Client: What surface does this 93-residue minibinder cover? Its target is a flavodoxin-like domain-containing protein.

Target: MKSLVIFYSLEGDTKFIAETISKELDGNITEIKPVKQIPTGGFRKYLWGGKQVMFKDKPDIEPINEDFSKYDLIILGTPVWASRFAPVFNTFLEKNKIENKKIALFCCHGGGKEGKTFVDFKEKLKGNDFVGEIAFEDPLKKDKEGSLLRAKQWIRAIKESL

Starting binder: SRRARFKKRLKELVKLLGIEKKFDEILEELEEELDKDPDFLDVFDKFYDFYMGLKKNGPSSSDSIPFPSNADFDEDSPEVRLYKILMKYLEEN

Predicted structure:
Amino acid sequence: MKSLVIFYSLEGDTKFIAETISKELDGNITEIKPVKQIPTGGFRKYLWGGKQVMFKDKPDIEPINEDFSKYDLIILGTPVWASRFAPVFNTFLEKNKIENKKIALFCCHGGGKEGKTFVDFKEKLKGNDFVGEIAFEDPLKKDKEGSLLRAKQWIRAIKESL
Amino acid sequence: SRRARFKKRLKELVKLLGIEKKFDEILEELEEELDKDPDFLDVFDKFYDFYMGLKKNGPSSSDSIPFPSNADFDEDSPEVRLYKILMKYLEEN
């Protein structure tokens, strides 16, 4: 079984989980990189991030030259922004068709849980088999070791169920 | 009065956002919205309370971005109109 983790991370939480999963599966990993990142300092982060979600922005991203036909399992990872997935995924999903795959989803939130993050992914990615979802609360700041173990156990269970 | 409190809160908010030199322009646009929509002040107060709560807790290095309300906004909602006005002046600076 060949796997690919695709993720976006602003400050590293989602990257930590993505890297844990890819290492556990001995699979490939790809980061979605916006051409222009939102501000990370102070309150501008919260205002610009919320704006991108509210306005359904499609920020420019660096090209992703992946051949999705090579993979049986695709794992999508996002932080939760204003109860939804990060807007870079609006751009990614517009530019990249993913069909007839097994898909697992994860997100990182700050205490408000996943919101509509997974529901929105499932709506955008009809034609795929969604095999699991998991949420992590601030994994680098809150119980990093526990989050690592939860991610490993979760993806092992998914792999065994396939 | 509610209008006096609104002006005081707006002054604090634009200072927090680094656009205090644009206070008079922002005030004029937001007062037009208040005149058109009685619900707009409640939306502004919710936004103000949320961002002042974030200031109290300090900056965060989290990937996540919280938001004070449901993200199912249409283009004409007071939340979107408030953000359009503020973003206009943030983008200009």

Consultant: It covers a largely hydrophobic helical stretch, from the target's Phe43 to Phe55, and a neighboring pocket lined by Ser9 to Thr14 and Pro79 to Ala82. The binder's helices lie against the former, and its long loop enters the latter. Every structure and binding effect here is computed, and none is measured.

Client: I'll name replacements by binder position and call the best design so far the parent sequence. What about Pro59Lys, Ala71Gly and Leu90Ala together? Loop residue Pro59 has no lasting target contact, Ala71 rests on the target's Arg84, and Leu90, in helix 4, on its Leu47.

Consultant: This mutant comes out ahead in the prediction and becomes the parent sequence. Lys59 reaches the target's Gly42 and Phe43, Gly71 loses contact, and Ala90 touches Trp48, while the binder's Leu86 now meets the target's Leu47. Added packing at 59 may contribute, but the replacements cannot be credited separately.

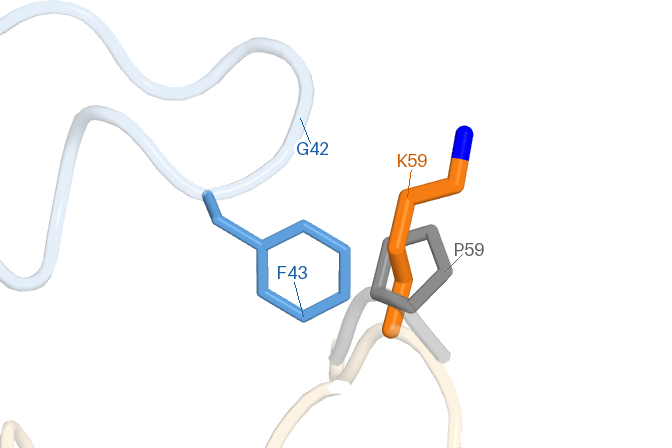
Pro59Lys beside the target's Gly42 and Phe43, with the old side chain gray, the new one orange and target residues blue. Only one of the repeated predictions is pictured each time, with dashes for its possible hydrogen bonds; the description keeps to bonds found in a majority of the models.

Client: And Asp63Glu? This loop aspartate hydrogen-bonds to the target's Ser9 and Thr14 and to the backbone from Leu10 to Thr14.

Consultant: That is expected to hurt. Glutamate keeps most of those bonds but loses the packing against the target's Glu11 and the backbone bond to Asp13. The charge is unchanged, so the extra methylene probably makes a poorer fit.

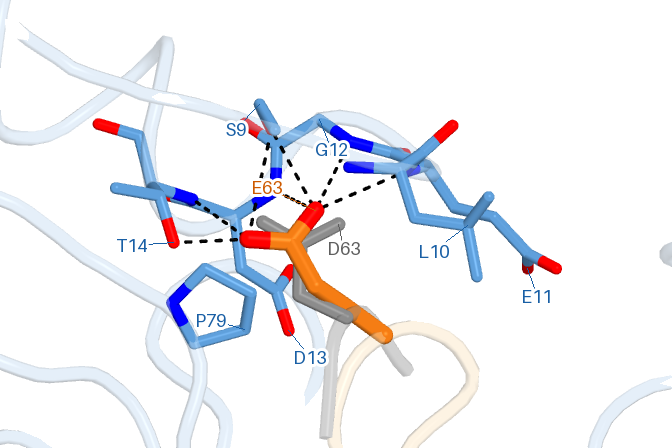
Asp63Glu with the target's Ser9 to Thr14 and Pro79.

Client: Asp63 also sits near a like charge, the target's Asp13. How does Asp63Arg fare?

Consultant: It is far inferior by the score. Arginine forms a salt bridge with Asp13, but gives up the hydrogen-bond network and approaches the target's positive Lys141. The binder's Leu17 and Lys59 lose packing too. Backbone NH groups suit a small anion, which apparently matters more than pairing with Asp13.

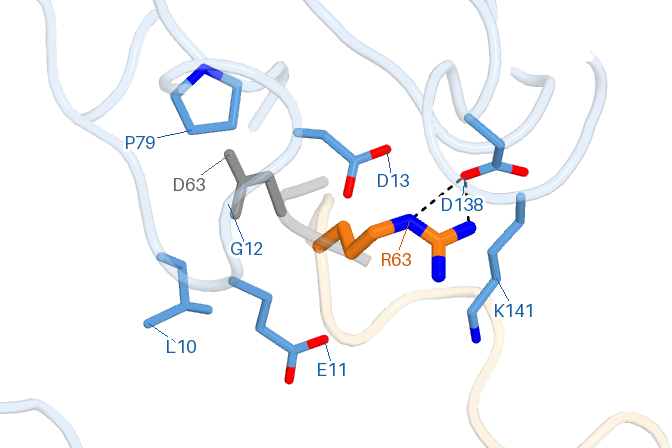
Asp63Arg with the target's Leu10 to Asp13, Pro79, Asp138 and Lys141.

Client: Suppose Asp63Tyr comes with Pro66Leu and Tyr83Leu. Asp63 fills that pocket, Pro66 touches the target's Tyr46, and Tyr83, in helix 4, lies against its Leu47, Lys51 and Met54.

Consultant: The combination is predicted to be very harmful, and no reliable binding arrangement emerges. Losing the aspartate's network is a plausible cause, though either other replacement could share the blame.

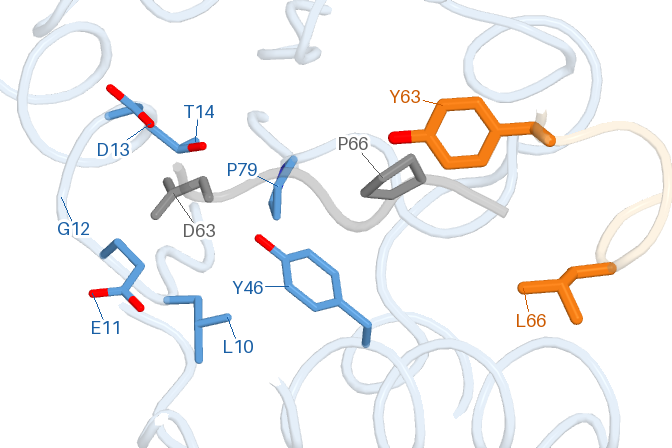
Asp63Tyr and Pro66Leu laid onto the earlier pose, with the target's Leu10 to Thr14, Tyr46 and Pro79.

Client: What does Ser62Thr do? This loop serine hydrogen-bonds to the target's Asp138 and, through its backbone, to Lys45.

Consultant: It is predicted to be harmless, with no real gain, so the serine stays. Threonine keeps the backbone bond and rests against Asp138 without bonding to it, suggesting that this particular bond is dispensable.

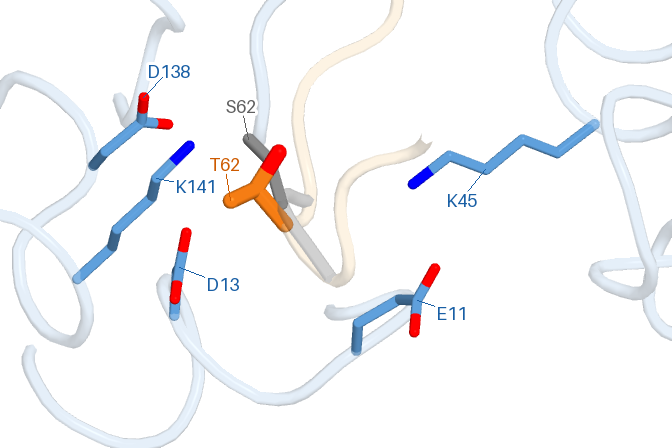
Ser62Thr with the target's Glu11, Asp13, Lys45, Asp138 and Lys141.

Client: How about Phe67Trp? The loop's Phe67 sits on the target's Gly50, Met54 and Ala82.

Consultant: The mutant comes out behind in the prediction. Tryptophan touches the same residues, so the contacts alone don't explain it. Perhaps the larger ring fits this shallow patch less comfortably.

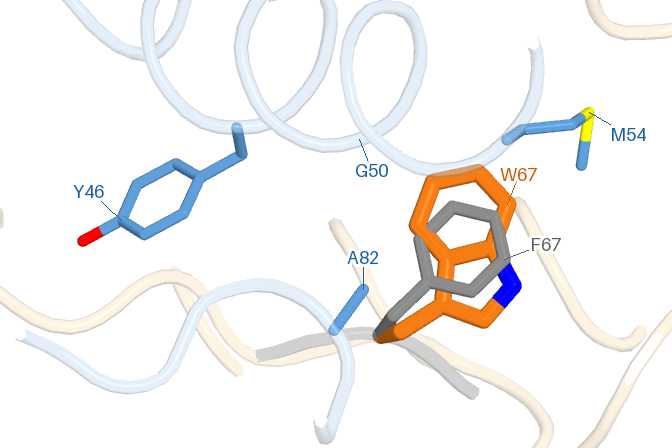
Phe67Trp with the target's Tyr46, Gly50, Met54 and Ala82.

Client: And Tyr83Lys, where the ring covers the target's Leu47, Lys51 and Met54?

Consultant: That is expected to hurt badly, and the binder's placement becomes uncertain. Lysine removes a broad ring and brings positive charge near the target's Lys51. The earlier mutant carrying Leu83 also lacked a dependable pose, which fits a need for the ring without proving it.

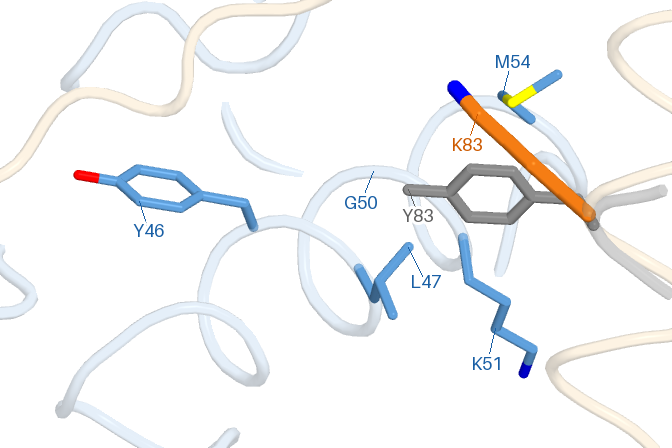
Tyr83Lys with the target's Tyr46, Leu47, Gly50, Lys51 and Met54.

Client: Take Lys84Arg, Ala90Thr and Asn93Asp. In helix 4, Lys84 touches the target's Phe55 and Ala90 its Trp48, while the terminal Asn93 has no regular partner.

Consultant: They come out about level in the prediction and aren't kept. The binder's Arg84 only grazes Phe55, Thr90 meets the target's Leu47, and Asp93 brushes its Lys36 and Arg44. This edge seems tolerant, although small effects could cancel.

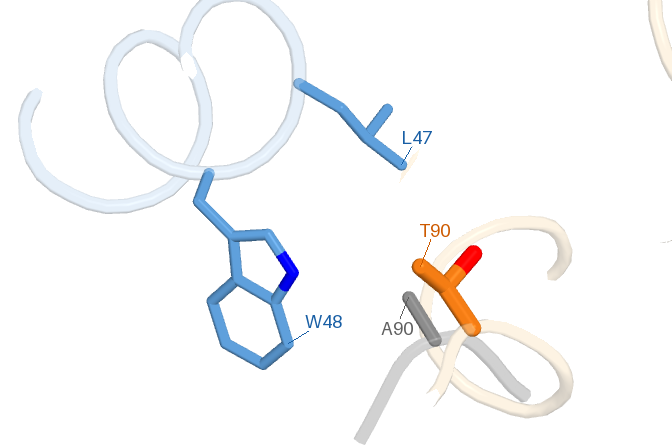
Ala90Thr with the target's Leu47 and Trp48.

Client: What about Lys59Leu? The lysine lies against the target's Gly42 and Phe43.

Consultant: By the score it is superior, and Leu59 enters the parent sequence. Leucine keeps both contacts and adds the target's Tyr46, while the binder's Ile65 picks up packing on Lys45. A branched nonpolar side chain likely suits these aromatic rings better than charged lysine or short proline.

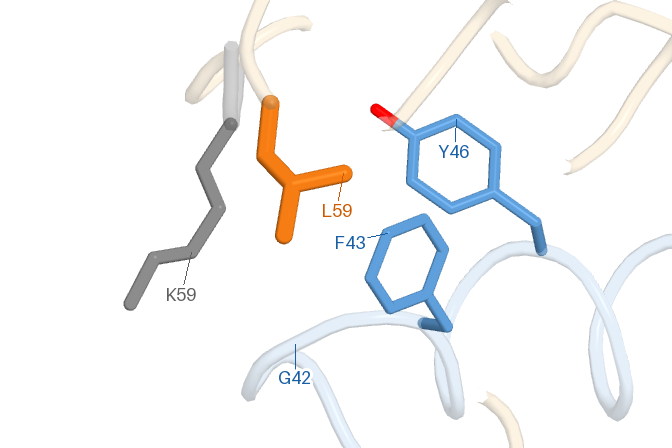
Lys59Leu with the target's Gly42, Phe43 and Tyr46.

Client: Now consider Leu54Glu, Leu59Lys and Ser62Asp. Leu54, in helix 3, and Leu59 both touch the target's Phe43 and Tyr46, and Ser62 bonds to its Lys45 and Asp138.

Consultant: This mutant falls far behind in the prediction. Glu54 retains only Tyr46, Lys59 loses steady contact, and Asp62 sits near the target's negative Glu11 and Asp13. The binder's Leu16 and Lys55 leave Phe43, though its Leu13 arrives there, and Ser60 loses its bond to Lys45. Poorer hydrophobic cover and charge repulsion may both contribute.

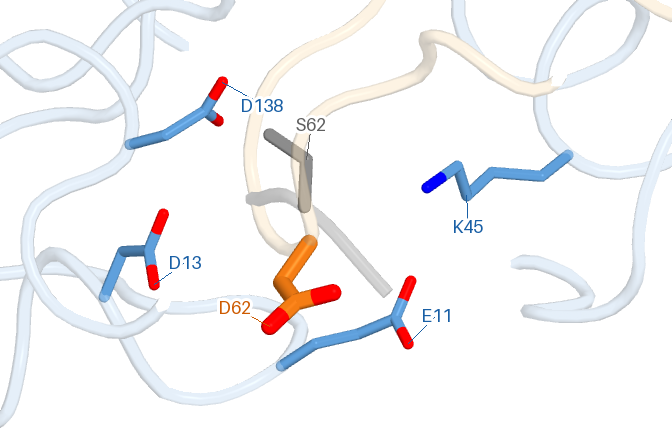
Ser62Asp with the target's Glu11, Asp13, Lys45 and Asp138.

Client: What if Leu54, on those same Phe43 and Tyr46 rings, changes alone, as Leu54Gln?

Consultant: It is predicted to be harmful. Glutamine still touches both, but the salt bridge from the binder's Asp72 to the target's Arg84 disappears. A polar group probably suits this aromatic patch poorly, consistent with the mutant carrying Glu54.

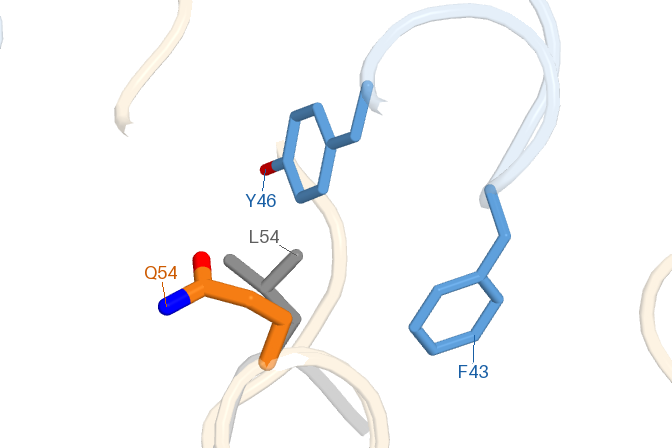
Leu54Gln with the target's Phe43 and Tyr46.

Client: How does Ile65Lys do? This loop isoleucine nestles among the target's Lys45, Tyr46, Gly49 and Trp81, with backbone bonds to Val80 and Ala82.

Consultant: The prediction puts it far behind, with no trustworthy pose. Burying a charge in that largely nonpolar recess, beside the target's Lys45, would be costly and could unseat the backbone bonds too.

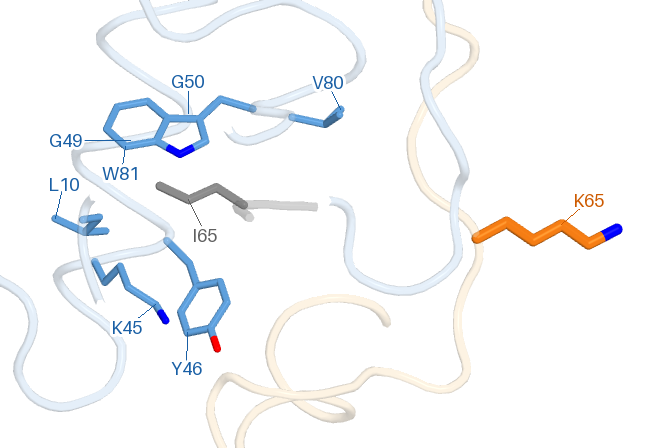
Ile65Lys laid onto the earlier pose, with the target's Leu10, Lys45, Tyr46, Gly49, Gly50, Val80 and Trp81.

Client: And Asp63Ile with Phe67Thr and Met87Ile? Asp63 holds its hydrogen-bond network, Phe67 covers the target's Gly50, Met54 and Ala82, and Met87, in helix 4, touches its Leu47, Trp48 and Lys51.

Consultant: Together they are expected to hurt, and the pose shifts. Ile63 moves to the target's Tyr46, Gly49 and Trp81 and makes backbone bonds to Val80 and Ala82, as Ile65 does in the parent sequence. Thr67 keeps only Ala82, and Ile87 keeps methionine's partners. The binder's Ser62 and Ser64 lose contacts, while its Leu17, Phe47 and Phe50 gain some. The loop seems to slip so that the new isoleucine occupies the nonpolar recess, but no single replacement can be blamed.

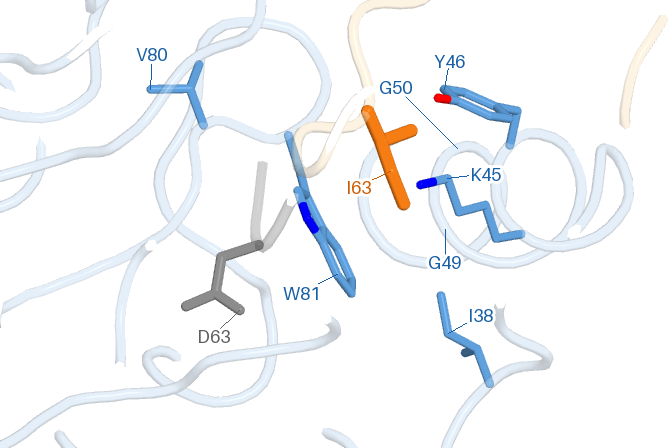
Asp63Ile with the old binder laid onto the new pose, near the target's Ile38, Lys45, Tyr46, Gly49, Gly50, Val80 and Trp81.

Client: What about Phe47Leu, in the binder's helix 3? In the parent sequence that ring just skims the target's Met54.

Consultant: It is predicted to be helpful and is carried forward. The leucine has no persistent target contact, so the interface doesn't explain the gain. It may pack better within the binder, but that is conjecture.

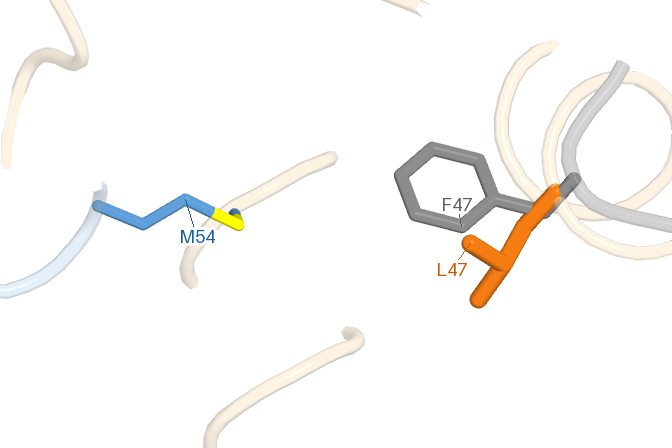
Phe47Leu with the target's Met54.

Client: Lys11Arg and Val14Leu are in helix 1, and Asp74Gly is in the loop. None of the original residues stays in touch with the target. What happens when they are combined?

Consultant: The score is essentially unchanged, so the parent sequence stands. The new residues also lack steady contacts, which probably accounts for the indifference.

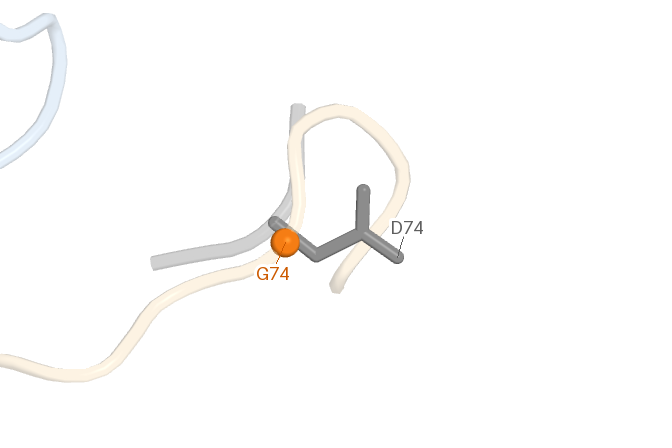
Asp74Gly, with no target residue close enough to be drawn.

Client: And Ser61Asn, where the loop serine hydrogen-bonds to the target's Lys141?

Consultant: It is expected neither to help nor to hurt, and isn't adopted. Asparagine drops that bond and lightly touches the target's Glu11 and Asp13, so the bond seems to contribute little.

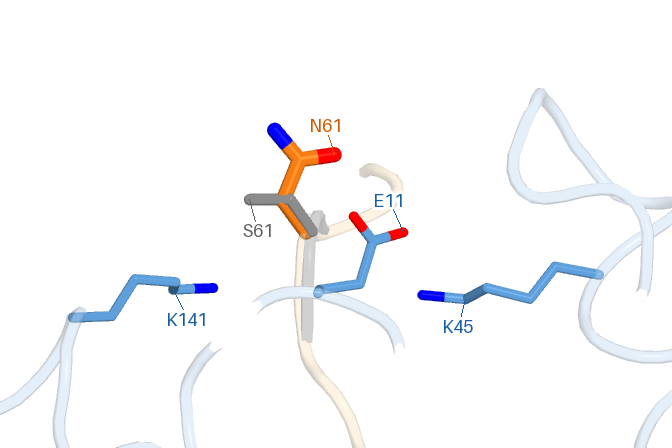
Ser61Asn with the target's Glu11, Lys45 and Lys141.

Client: How does Val43Ala fare? That helix 3 valine has no stable target contact.

Consultant: This one ties, more or less, in the prediction, and the valine stays. Alanine doesn't engage the target either, and the binder apparently tolerates the smaller side chain.

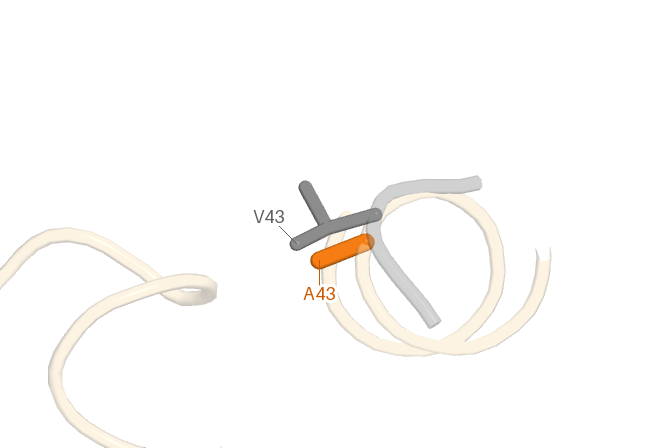
Val43Ala, with no target residue near enough to show.

Client: Which design is best overall?

Consultant: The one carrying Phe47Leu, Pro59Leu, Ala71Gly and Leu90Ala. It is far superior to the start by the score, and its interface is predicted with confidence.

Final binder: SRRARFKKRLKELVKLLGIEKKFDEILEELEEELDKDPDFLDVFDKLYDFYMGLKKNGLSSSDSIPFPSNGDFDEDSPEVRLYKILMKYAEEN

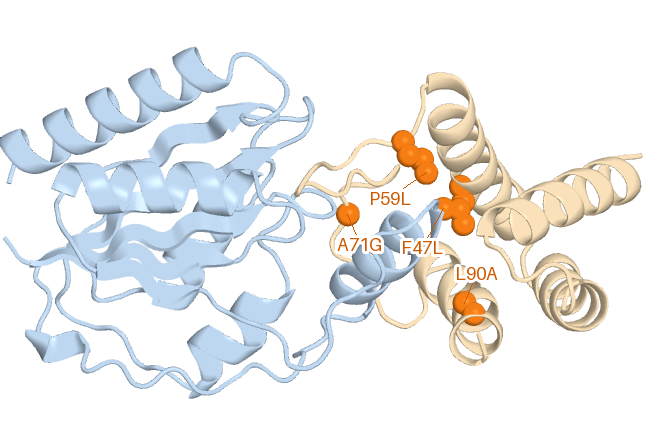
The whole final complex, with the target pale blue, the binder pale orange and side chains that differ from the start as orange spheres.

Client: So what does this target want from a binder?

Consultant: The predictions favor a loop with a short acid at binder position 63, bonded into the target's Ser9 to Thr14 pocket, and isoleucine at 65, in the recess by Tyr46 and Trp81. They favor leucines at 54 and 59 over the target's Phe43 and Tyr46, phenylalanine at 67, and tyrosine at 83 across its Leu47, Lys51 and Met54. Leucine is also preferred at binder position 47, for unclear reasons, while 61, 62 and the end of helix 4 appear to tolerate modest changes.

They argue against lengthening or reversing the charge of the binder's Asp63, enlarging Phe67, making 54 polar, or putting lysine at 65 or 83. An acid at 62, close to the target's Glu11 and Asp13, is also suspect, though it appears only alongside other replacements.